Scientist: The target is riboflavin kinase from Devosia riboflavina.

Target sequence: MGIRLSGCVIHGDKRGRKLGFPTANLSIAPGVELPPDGVYSCIVWLPGQTTHHGATASVGNNPTFDDVKERRVEIYIHDFDGTLYGHELNICLLTRLRDMRRFSGLDDLTGQTERDVAQSRAMLAHHALTGLLP

Starting antibody Fv: VH: QVQLVESGGGVVQPGRSLRLSCTASGFTFSSYGMHWVRQAPAKGLEWVATIWYDGDDKQYADSVKGRFTFSRDNSQDTLYLQLNSLRPEDTAVYYCARTGIWYADYSFDYWGQGTMVTVSS VL: AIRMTQSPSSFSASTGDRVTITCRASQGISTYVAWYQQKSGKAPKFLIYYASTLQSGVPSRFSGSGSGTDFTLTINSLQSEDFATYYCQQYDSWPLTFGQGTRVEIT

The predicted pose of the binder on its target:
Amino acid sequence: MGIRLSGCVIHGDKRGRKLGFPTANLSIAPGVELPPDGVYSCIVWLPGQTTHHGATASVGNNPTFDDVKERRVEIYIHDFDGTLYGHELNICLLTRLRDMRRFSGLDDLTGQTERDVAQSRAMLAHHALTGLLP
Amino acid sequence: QVQLVESGGGVVQPGRSLRLSCTASGFTFSSYGMHWVRQAPAKGLEWVATIWYDGDDKQYADSVKGRFTFSRDNSQDTLYLQLNSLRPEDTAVYYCARTGIWYADYSFDYWGQGTMVTVSS
Amino acid sequence: AIRMTQSPSSFSASTGDRVTITCRASQGISTYVAWYQQKSGKAPKFLIYYASTLQSGVPSRFSGSGSGTDFTLTINSLQSEDFATYYCQQYDSWPLTFGQGTRVEIT
């Protein structure tokens, strides 16, 4: 079921928190095969927990402004507003919701993010995910 | 209407400095990353530098690292490119351009008219 | 750095022709490709992003395709205003790089 990934939370774009969608950016080890680019419905296990949270993830070729050319997975954890910098997260990507796209402004980005999260929640509500372990 | 206007170009001797400016209007400047792209006479396009929306993150082409400094003033909707230690191969039209709103969107959707920098003895 | 190689470097065409320009990346870049049109003495104009999505206001005679390493810009009935130089550009990774350009000239 789904694609299992893990990675360390690193700094991301500060705008997500200000827009009401605080995200965690995961640094994925070199050589790990990522699924096709896009936005995914997913679940995540917080550090030390065996129960999961719903989430929405973005997978893409997202060059950062640092000199490290790692692929990144950006995750918004539903109903969570804490910080996980420096911690290891385990996730499972479930359903691909859409392709990556360009946004015409912050309102467009916010609107699309709201739709993605709503769709992710709907997909997660239809899956039997109880008891799934890291 | 998105508008970008470059200024500060001119003719200078090798080793000298110039400061280019780009004034933006018609969009929320502080939400967008910005680029400089140059084009030598009768040549193709060359990316020079990118600065992210808040000015904290920057990338430079290897050909200009250490010599050029990109900055922005979000209170004045203005970009600056400091061109130090200029060389003849820096001769080009310099364009400012707007990036997309999100990480994976480093294309150039709007461009200014360009300002000419000529470096010759 | 990822090299973007365009072909052909130039060619002549007539209005009404179907024109195809190709761009090849030196390594896989998924669909992170944009296309630009530049007329003499003017700034480039944004045409296509994510390899195939037309920017708002770009005529439907323009189309883009490709994924991975091989990308194509097609103009599907060339108009007099389409004689220009066309550039591809990758934004998969730093440094951002352009193809060398393809000049479309009138016959």
């Amino acid at each position: 079921m789904g694609i299992r990934l893990s990675g360390c939370v690193i700094h991301g774009d500060k705008r997500g928190r200000k827009l009401g969608f605080p995200t965690a950016n995961l640094s994925i080890a070199p050589g790990v095969e990522l699924p096709p680019d896009g936005v995914y419905s997913c679940i995540v296990w917080l550090p030390g927990q065996t129960t999961h949270h719903g989430a929405t993830a973005s997978v893409g070729n997202n060059p950062t402004f640092d000199d490290v050319k790692e692929r990144r997975v950006e995750i918004y954890i539903h109903d969570f507003d804490g910080t996980l910098y420096g911690h290891e997260l385990n996730i499972c990507l479930l359903t691909r919701l859409r392709d990556m796209r360009r946004f015409s402004g912050l309102d467009d980005l916010t609107g699309q993010t709201e739709r993605d999260v709503a769709q992710s929640r709907a997909m997660l509500a239809h899956h039997a995910l109880t008891g799934l372990l890291p | 209407q998105v508008q970008l206007v470059e200024s500060g170009g001119g003719v200078v001797q090798p080793g000298r400095s110039l400061r280019l400016s780009c004034t933006a209007s018609g969009f929320t400047f502080s939400s967008y990353g910005m680029h400089w792209v140059r084009q030598a006479p009768a040549k193709g396009l060359e990316w020079v530098a990118t600065i992210w929306y808040d000015g904290d993150d920057k990338q430079y082409a290897d050909s200009v690292k250490g010599r050029f400094t990109f900055s922005r003033d979000n209170s004045q909707d203005t970009l600056y490119l400091q061109l130090n230690s200029l060389r003849p191969e820096d001769t080009a039209v310099y364009y400012c351009a707007r990036t997309g709103i999100w990480y994976a969107d480093y294309s150039f959707d709007y461009w200014g008219q360009g300002t000419m920098v000529t470096v010759s003895s | 750095a990822i090299r973007m190689t365009q072909s052909p470097s130039s060619f002549s065409a007539s209005t009404g022709d179907r024109v195809t320009i190709t761009c090849r990346a030196s390594q896989g870049i998924s669909t992170y490709v944009a296309w630009y049109q530049q007329k003499s003495g003017k700034a480039p104009k944004f045409l296509i992003y994510y390899a195939s999505t037309l920017q708002s206001g770009v005529p439907s005679r323009f189309s883009g395709s490709g994924s991975g390493t091989d990308f194509t810009l097609t103009i599907n009935s060339l108009q007099s205003e389409d004689f220009a130089t066309y550039y591809c550009q990758q934004y998969d990774s730093w440094p951002l790089t352009f193809g060398q350009g393809t000049r479309v000239e009138i016959t």

All structures and mutation effects here are computed predictions, not measurements.

If the starting design acquires light-chain S93W, numbering each chain sequentially, which way does binding move?

Colleague: Probably nowhere. The model finds no reliable binding orientation with either serine or tryptophan at this CDR-L3 position, so the starting design remains the current lead.

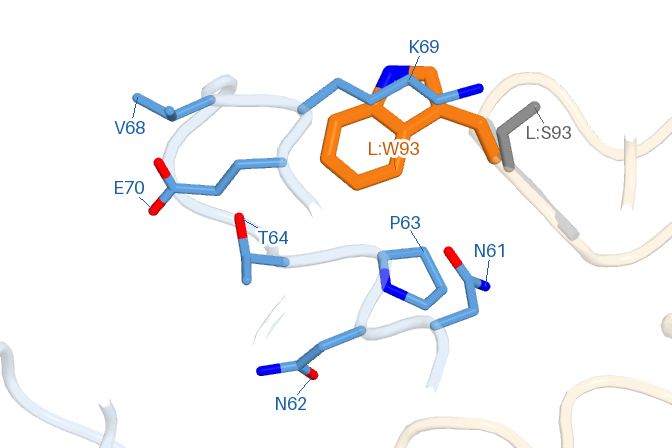
Light-chain S93W, old side chain gray and new orange, with target residues including Asn61, Pro63 and Lys69 in blue. Dashes in these pictures mark polar contacts in a single prediction; the description keeps to bonds found in a majority of the models.

Scientist: Can heavy-chain Y53W and Q59W together be regarded as beneficial?

Colleague: No, the prediction is just as poor. Two new tryptophans in CDR-H2 still leave the docking uncertain, and neither is kept.

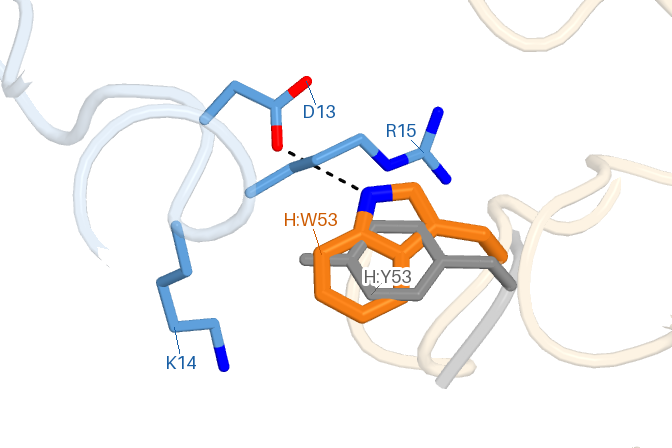
Heavy-chain Y53W with target Asp13, Lys14 and Arg15.

Scientist: Would you expect heavy-chain Y53W alone to destabilise the complex?

Colleague: No, it likely stays equally poor. The larger ring produces no dependable interface, so the lead is unchanged.

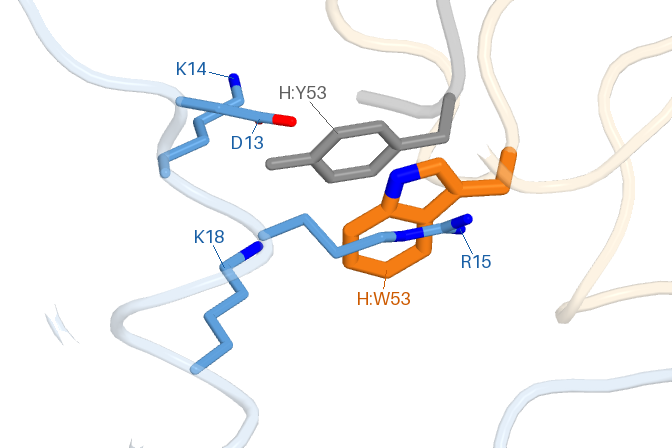
Heavy-chain Y53W with target Asp13, Lys14, Arg15 and Lys18.

Scientist: Tell me plainly whether heavy-chain S31D helps or harms.

Colleague: It helps predicted binding greatly, and this variant becomes the current lead. The antibody now has a defined orientation, with Asp31 in CDR-H1 resting against target Leu106 and hydrogen-bonding through its backbone to target Arg15. A negative charge may suit that arginine's neighbourhood, but no salt bridge appears, so the contacts only partly explain the gain.

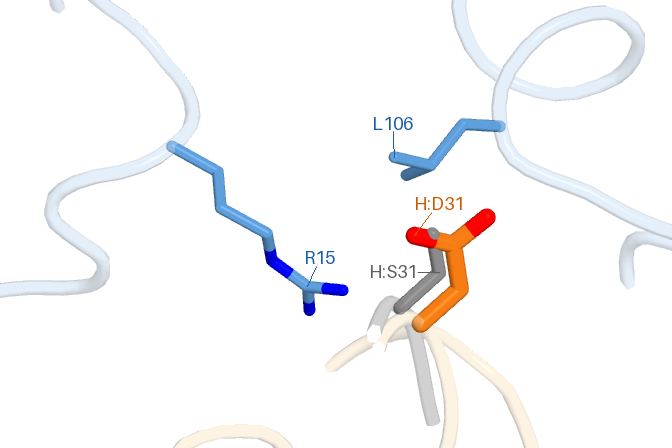
Heavy-chain S31D with target Arg15 and Leu106.

Scientist: Suppose the current lead acquires heavy-chain Y53W and light-chain S93T. Where does binding go?

Colleague: It probably stays flat. Heavy-chain Trp53 still lies against target Arg15 but loses tyrosine's hydrogen bond to Asp13. Light-chain Thr93 retains a hydroxyl and the hydrogen bond to target Lys69, with less packing. Neither mutation is kept.

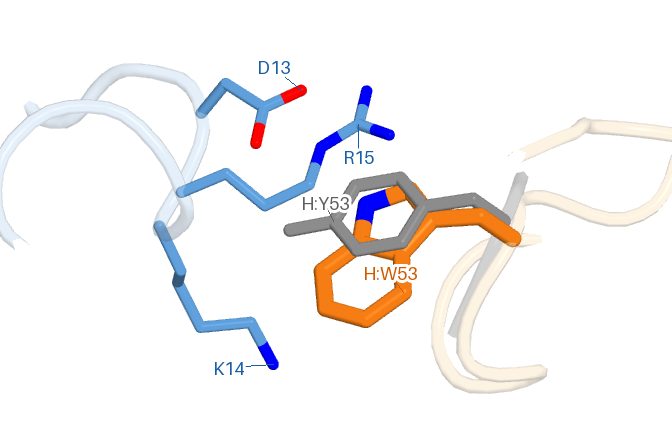
Heavy-chain Y53W beside target Asp13, Lys14 and Arg15.

Scientist: Is heavy-chain Y53W alone beneficial in this lead?

Colleague: No, it is predicted to be inconsequential and is dropped. Here tryptophan both hydrogen-bonds to target Asp13 and contacts Arg15, as tyrosine does. Either aromatic side chain seems adequate.

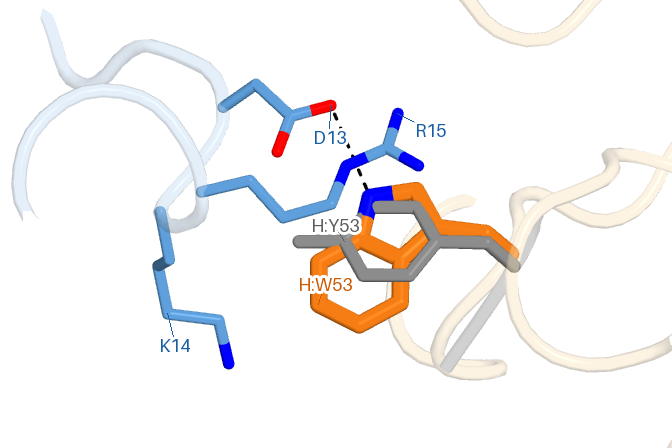
Heavy-chain Y53W and target residues Asp13 through Arg15.

Scientist: Would heavy-chain A104S with light-chain G28D destabilise the complex?

Colleague: No, the complex is likely stabilised, and both join the lead. The contacts don't show why. Heavy-chain residue 104 in CDR-H3 only grazes target Asn61 and Asn62 before and after, while light-chain residue 28 in CDR-L1 makes no consistent contact in either form.

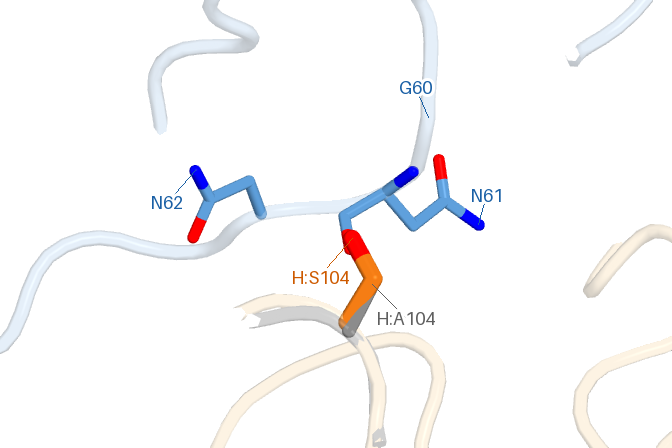
Heavy-chain A104S with target Gly60, Asn61 and Asn62.

Scientist: Do heavy-chain Y53W, T99S and Y103W together help or harm?

Colleague: Neither, really, in the prediction. In CDR-H3, Tyr103 contacts target Asp13 and Asn62, whereas Trp103 lies against Gly60, Arg72 and Met100 and hydrogen-bonds to Glu74. However, the antibody shifts, CDR-H2 loses packing against target Phe65, and its Trp53 lacks the bond to target Asp13. Heavy-chain Ser99, like threonine, only brushes target Arg102. Gains and losses may cancel, and the lead stands.

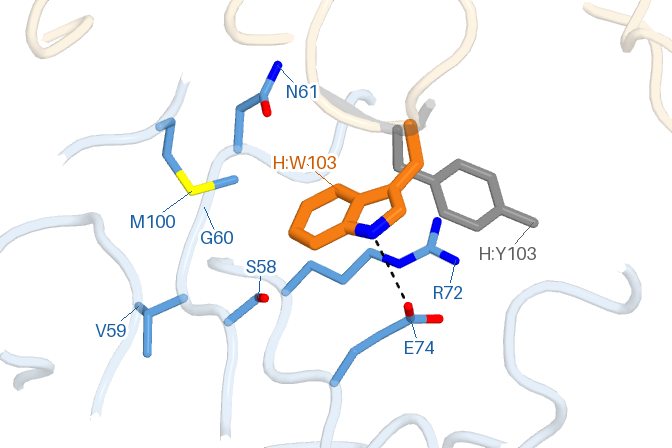
Heavy-chain Y103W with target Gly60, Arg72, Glu74 and Met100.

Scientist: Which way would binding move with heavy-chain W102Y?

Colleague: Probably nowhere. This CDR-H3 tryptophan contacts target Asp13, Arg15 and Leu109 and hydrogen-bonds to Glu74. Tyrosine gives up that packing but bonds to both target Ser58 and Glu74, apparently an even trade. Tryptophan stays.

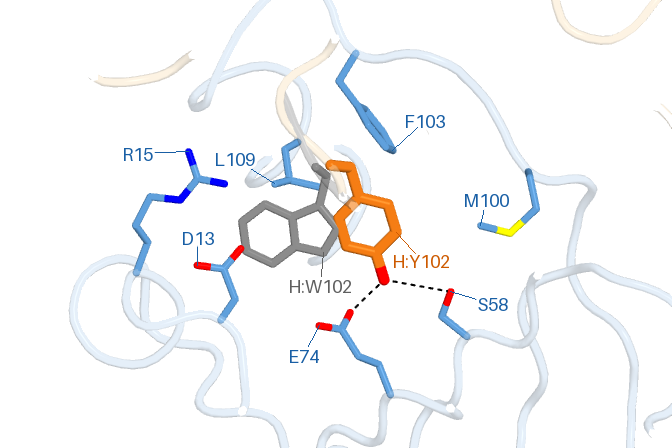
Heavy-chain W102Y with target Asp13, Arg15, Ser58, Glu74 and Leu109.

Scientist: Can heavy-chain Q59W plus light-chain L96I be considered beneficial?

Colleague: Yes, predicted binding improves, and both are carried forward. Heavy-chain Trp59 loses glutamine's hydrogen bond to the backbone of target Phe65 but still presses against that residue, plausibly a good aromatic pairing. Light-chain residue 96 in CDR-L3 has no lasting target contact either way, though it could act indirectly. Elsewhere, target Lys69 gains a salt bridge with light-chain Asp92 and a hydrogen bond with the backbone of light-chain Asp28. Neither mutation can take sole credit.

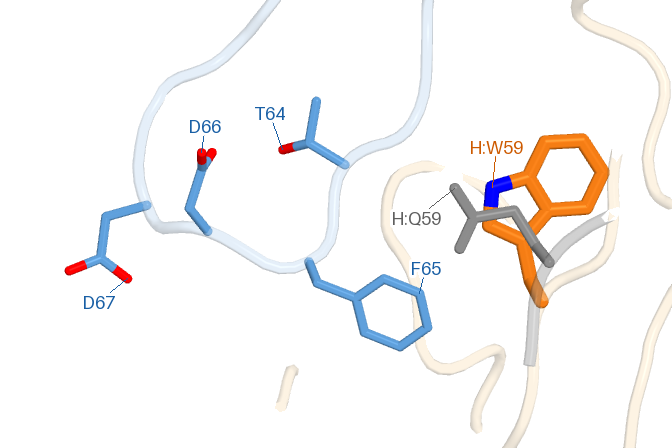
Heavy-chain Q59W with target Thr64, Phe65, Asp66 and Asp67.

Scientist: Would you expect heavy-chain W59Y, T99D and D105V to destabilise the complex?

Colleague: Yes, likely severely, so they are discarded. In the lead, heavy-chain Trp59 contacts target Phe65, while heavy-chain Thr99 skims target Arg102 and heavy-chain Asp105 forms a salt bridge with it. The variant cannot be docked reliably at all. Valine's inability to form that bridge is a plausible cause, but the three effects aren't separated.

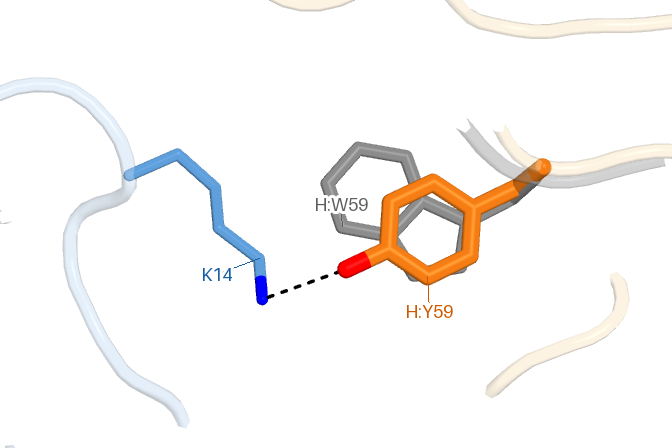
Heavy-chain W59Y with target Lys14, the old binder overlaid on the new pose.

Scientist: Plainly, does heavy-chain W102Y help or harm the current lead?

Colleague: It harms predicted binding and is rejected. Tryptophan now contacts target Asp13, Phe103 and Leu109. Tyrosine keeps the last two, adds target Met100 and again bonds to Ser58 and Glu74, while light-chain Trp94 loses its bond to the backbone of target Pro63. These contacts don't clearly explain the decline, but a mutation that is neutral in one background can evidently be costly in another.

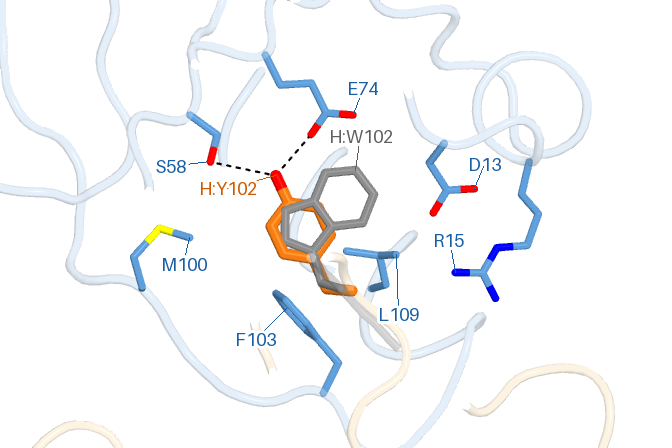
Heavy-chain W102Y with target Ser58, Glu74, Met100, Phe103 and Leu109.

Scientist: If the lead acquires heavy-chain T99G and Y103W, which direction does binding move?

Colleague: Upward, most likely, and both are kept. Where threonine hardly reaches target Arg102, Gly99 hydrogen-bonds to it through its backbone, perhaps because removing the side chain makes room. Heavy-chain Trp103 keeps tyrosine's contacts with target Arg72 and Glu74, extends to Ser58 and Gly60, and hydrogen-bonds to Glu74, which suits indole's broad face and NH donor. The earlier variant containing Y103W is neutral, so the benefit may depend on glycine or the background.

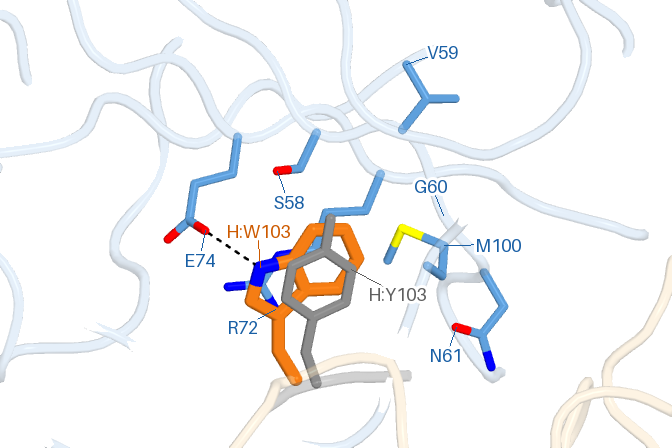
Heavy-chain Y103W with target Ser58, Gly60, Arg72 and Glu74.

Scientist: Are heavy-chain S104T and light-chain S93T beneficial for engaging the target?

Colleague: No, they are modelled as inconsequential and are left out. With its extra methyl, heavy-chain Thr104 settles against target Gly60 and Met100, where serine only brushes Asn61 and Met100. Light-chain residue 93 remains marginal near target Pro63 and Thr64, and its neighbours merely trade contacts.

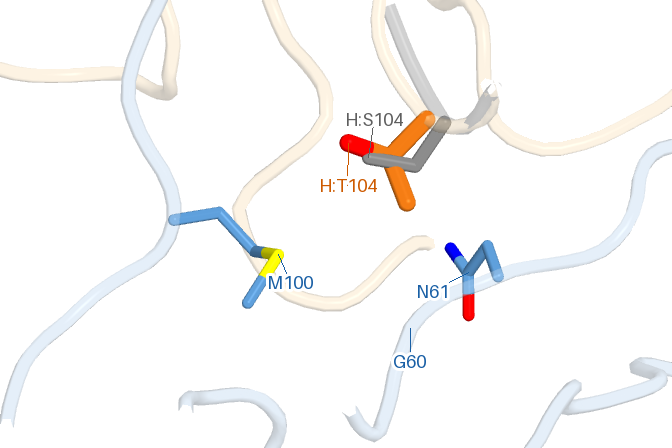
Heavy-chain S104T with target Gly60, Asn61 and Met100.

Scientist: Would heavy-chain D31W destabilise the complex?

Colleague: Yes, the predicted loss is large. Aspartate sits against target Arg15 and Leu106, but with tryptophan no trustworthy orientation remains. Since small serine also fares poorly in the starting design, bulk alone seems an incomplete explanation, and charge may matter. Aspartate stays.

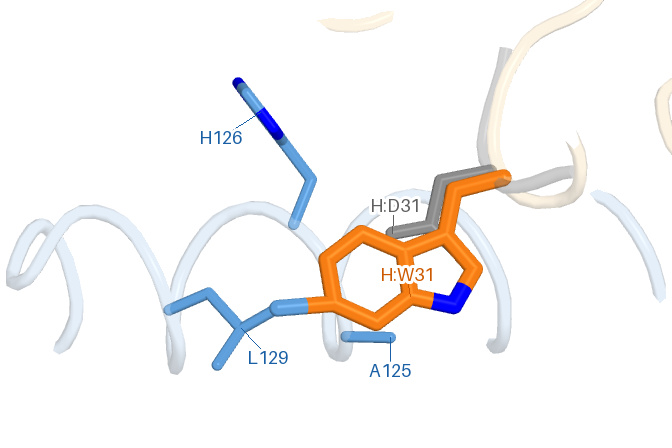
Heavy-chain D31W with target Ala125, His126 and Leu129, the old binder overlaid on the new pose.

Scientist: Which design is best overall?

Colleague: The one carrying heavy-chain S31D, Q59W, T99G, Y103W and A104S with light-chain G28D and L96I. Its interface is confidently modelled, and its predicted binding is far better than the starting design's.

Final sequence: VH: QVQLVESGGGVVQPGRSLRLSCTASGFTFSDYGMHWVRQAPAKGLEWVATIWYDGDDKWYADSVKGRFTFSRDNSQDTLYLQLNSLRPEDTAVYYCARGGIWWSDYSFDYWGQGTMVTVSS VL: AIRMTQSPSSFSASTGDRVTITCRASQDISTYVAWYQQKSGKAPKFLIYYASTLQSGVPSRFSGSGSGTDFTLTINSLQSEDFATYYCQQYDSWPITFGQGTRVEIT

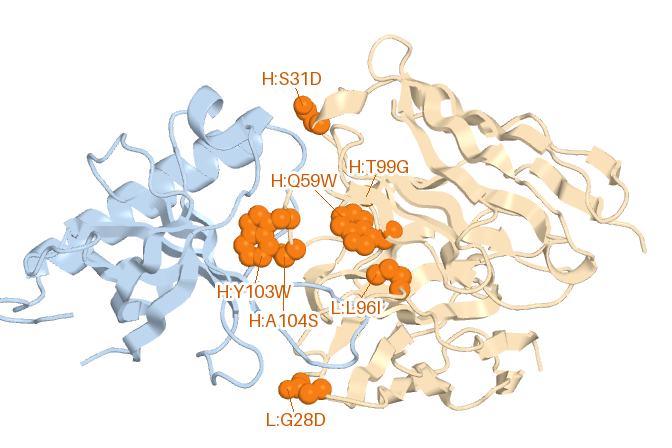
The final complex, target pale blue and binder pale orange, with side chains that differ from the start as orange spheres.

Scientist: What does this target want from a binder?

Colleague: The predictions favour aspartate at heavy-chain 31, beside target Arg15 and Leu106, the only gain traced to a single mutation. They also favour large aromatics: heavy-chain Trp102 against target Met100, Phe103 and Leu109 and, on evidence from paired mutations, heavy-chain Trp103 at target Glu74 and heavy-chain Trp59 at target Phe65.

Acidic side chains meet the target's positive charges. Heavy-chain Asp105 and Asp109 form salt bridges with target Arg102, which also bonds to the backbone of heavy-chain Gly99, and light-chain Asp92 pairs with target Lys69 and Arg71.

Heavy-chain 53 accepts tyrosine or tryptophan, while heavy-chain 104 and light-chain 93 accept serine or threonine. In the heavy chain, the predictions argue against serine or tryptophan at 31, tyrosine at 102, and the combination of W59Y, T99D and D105V.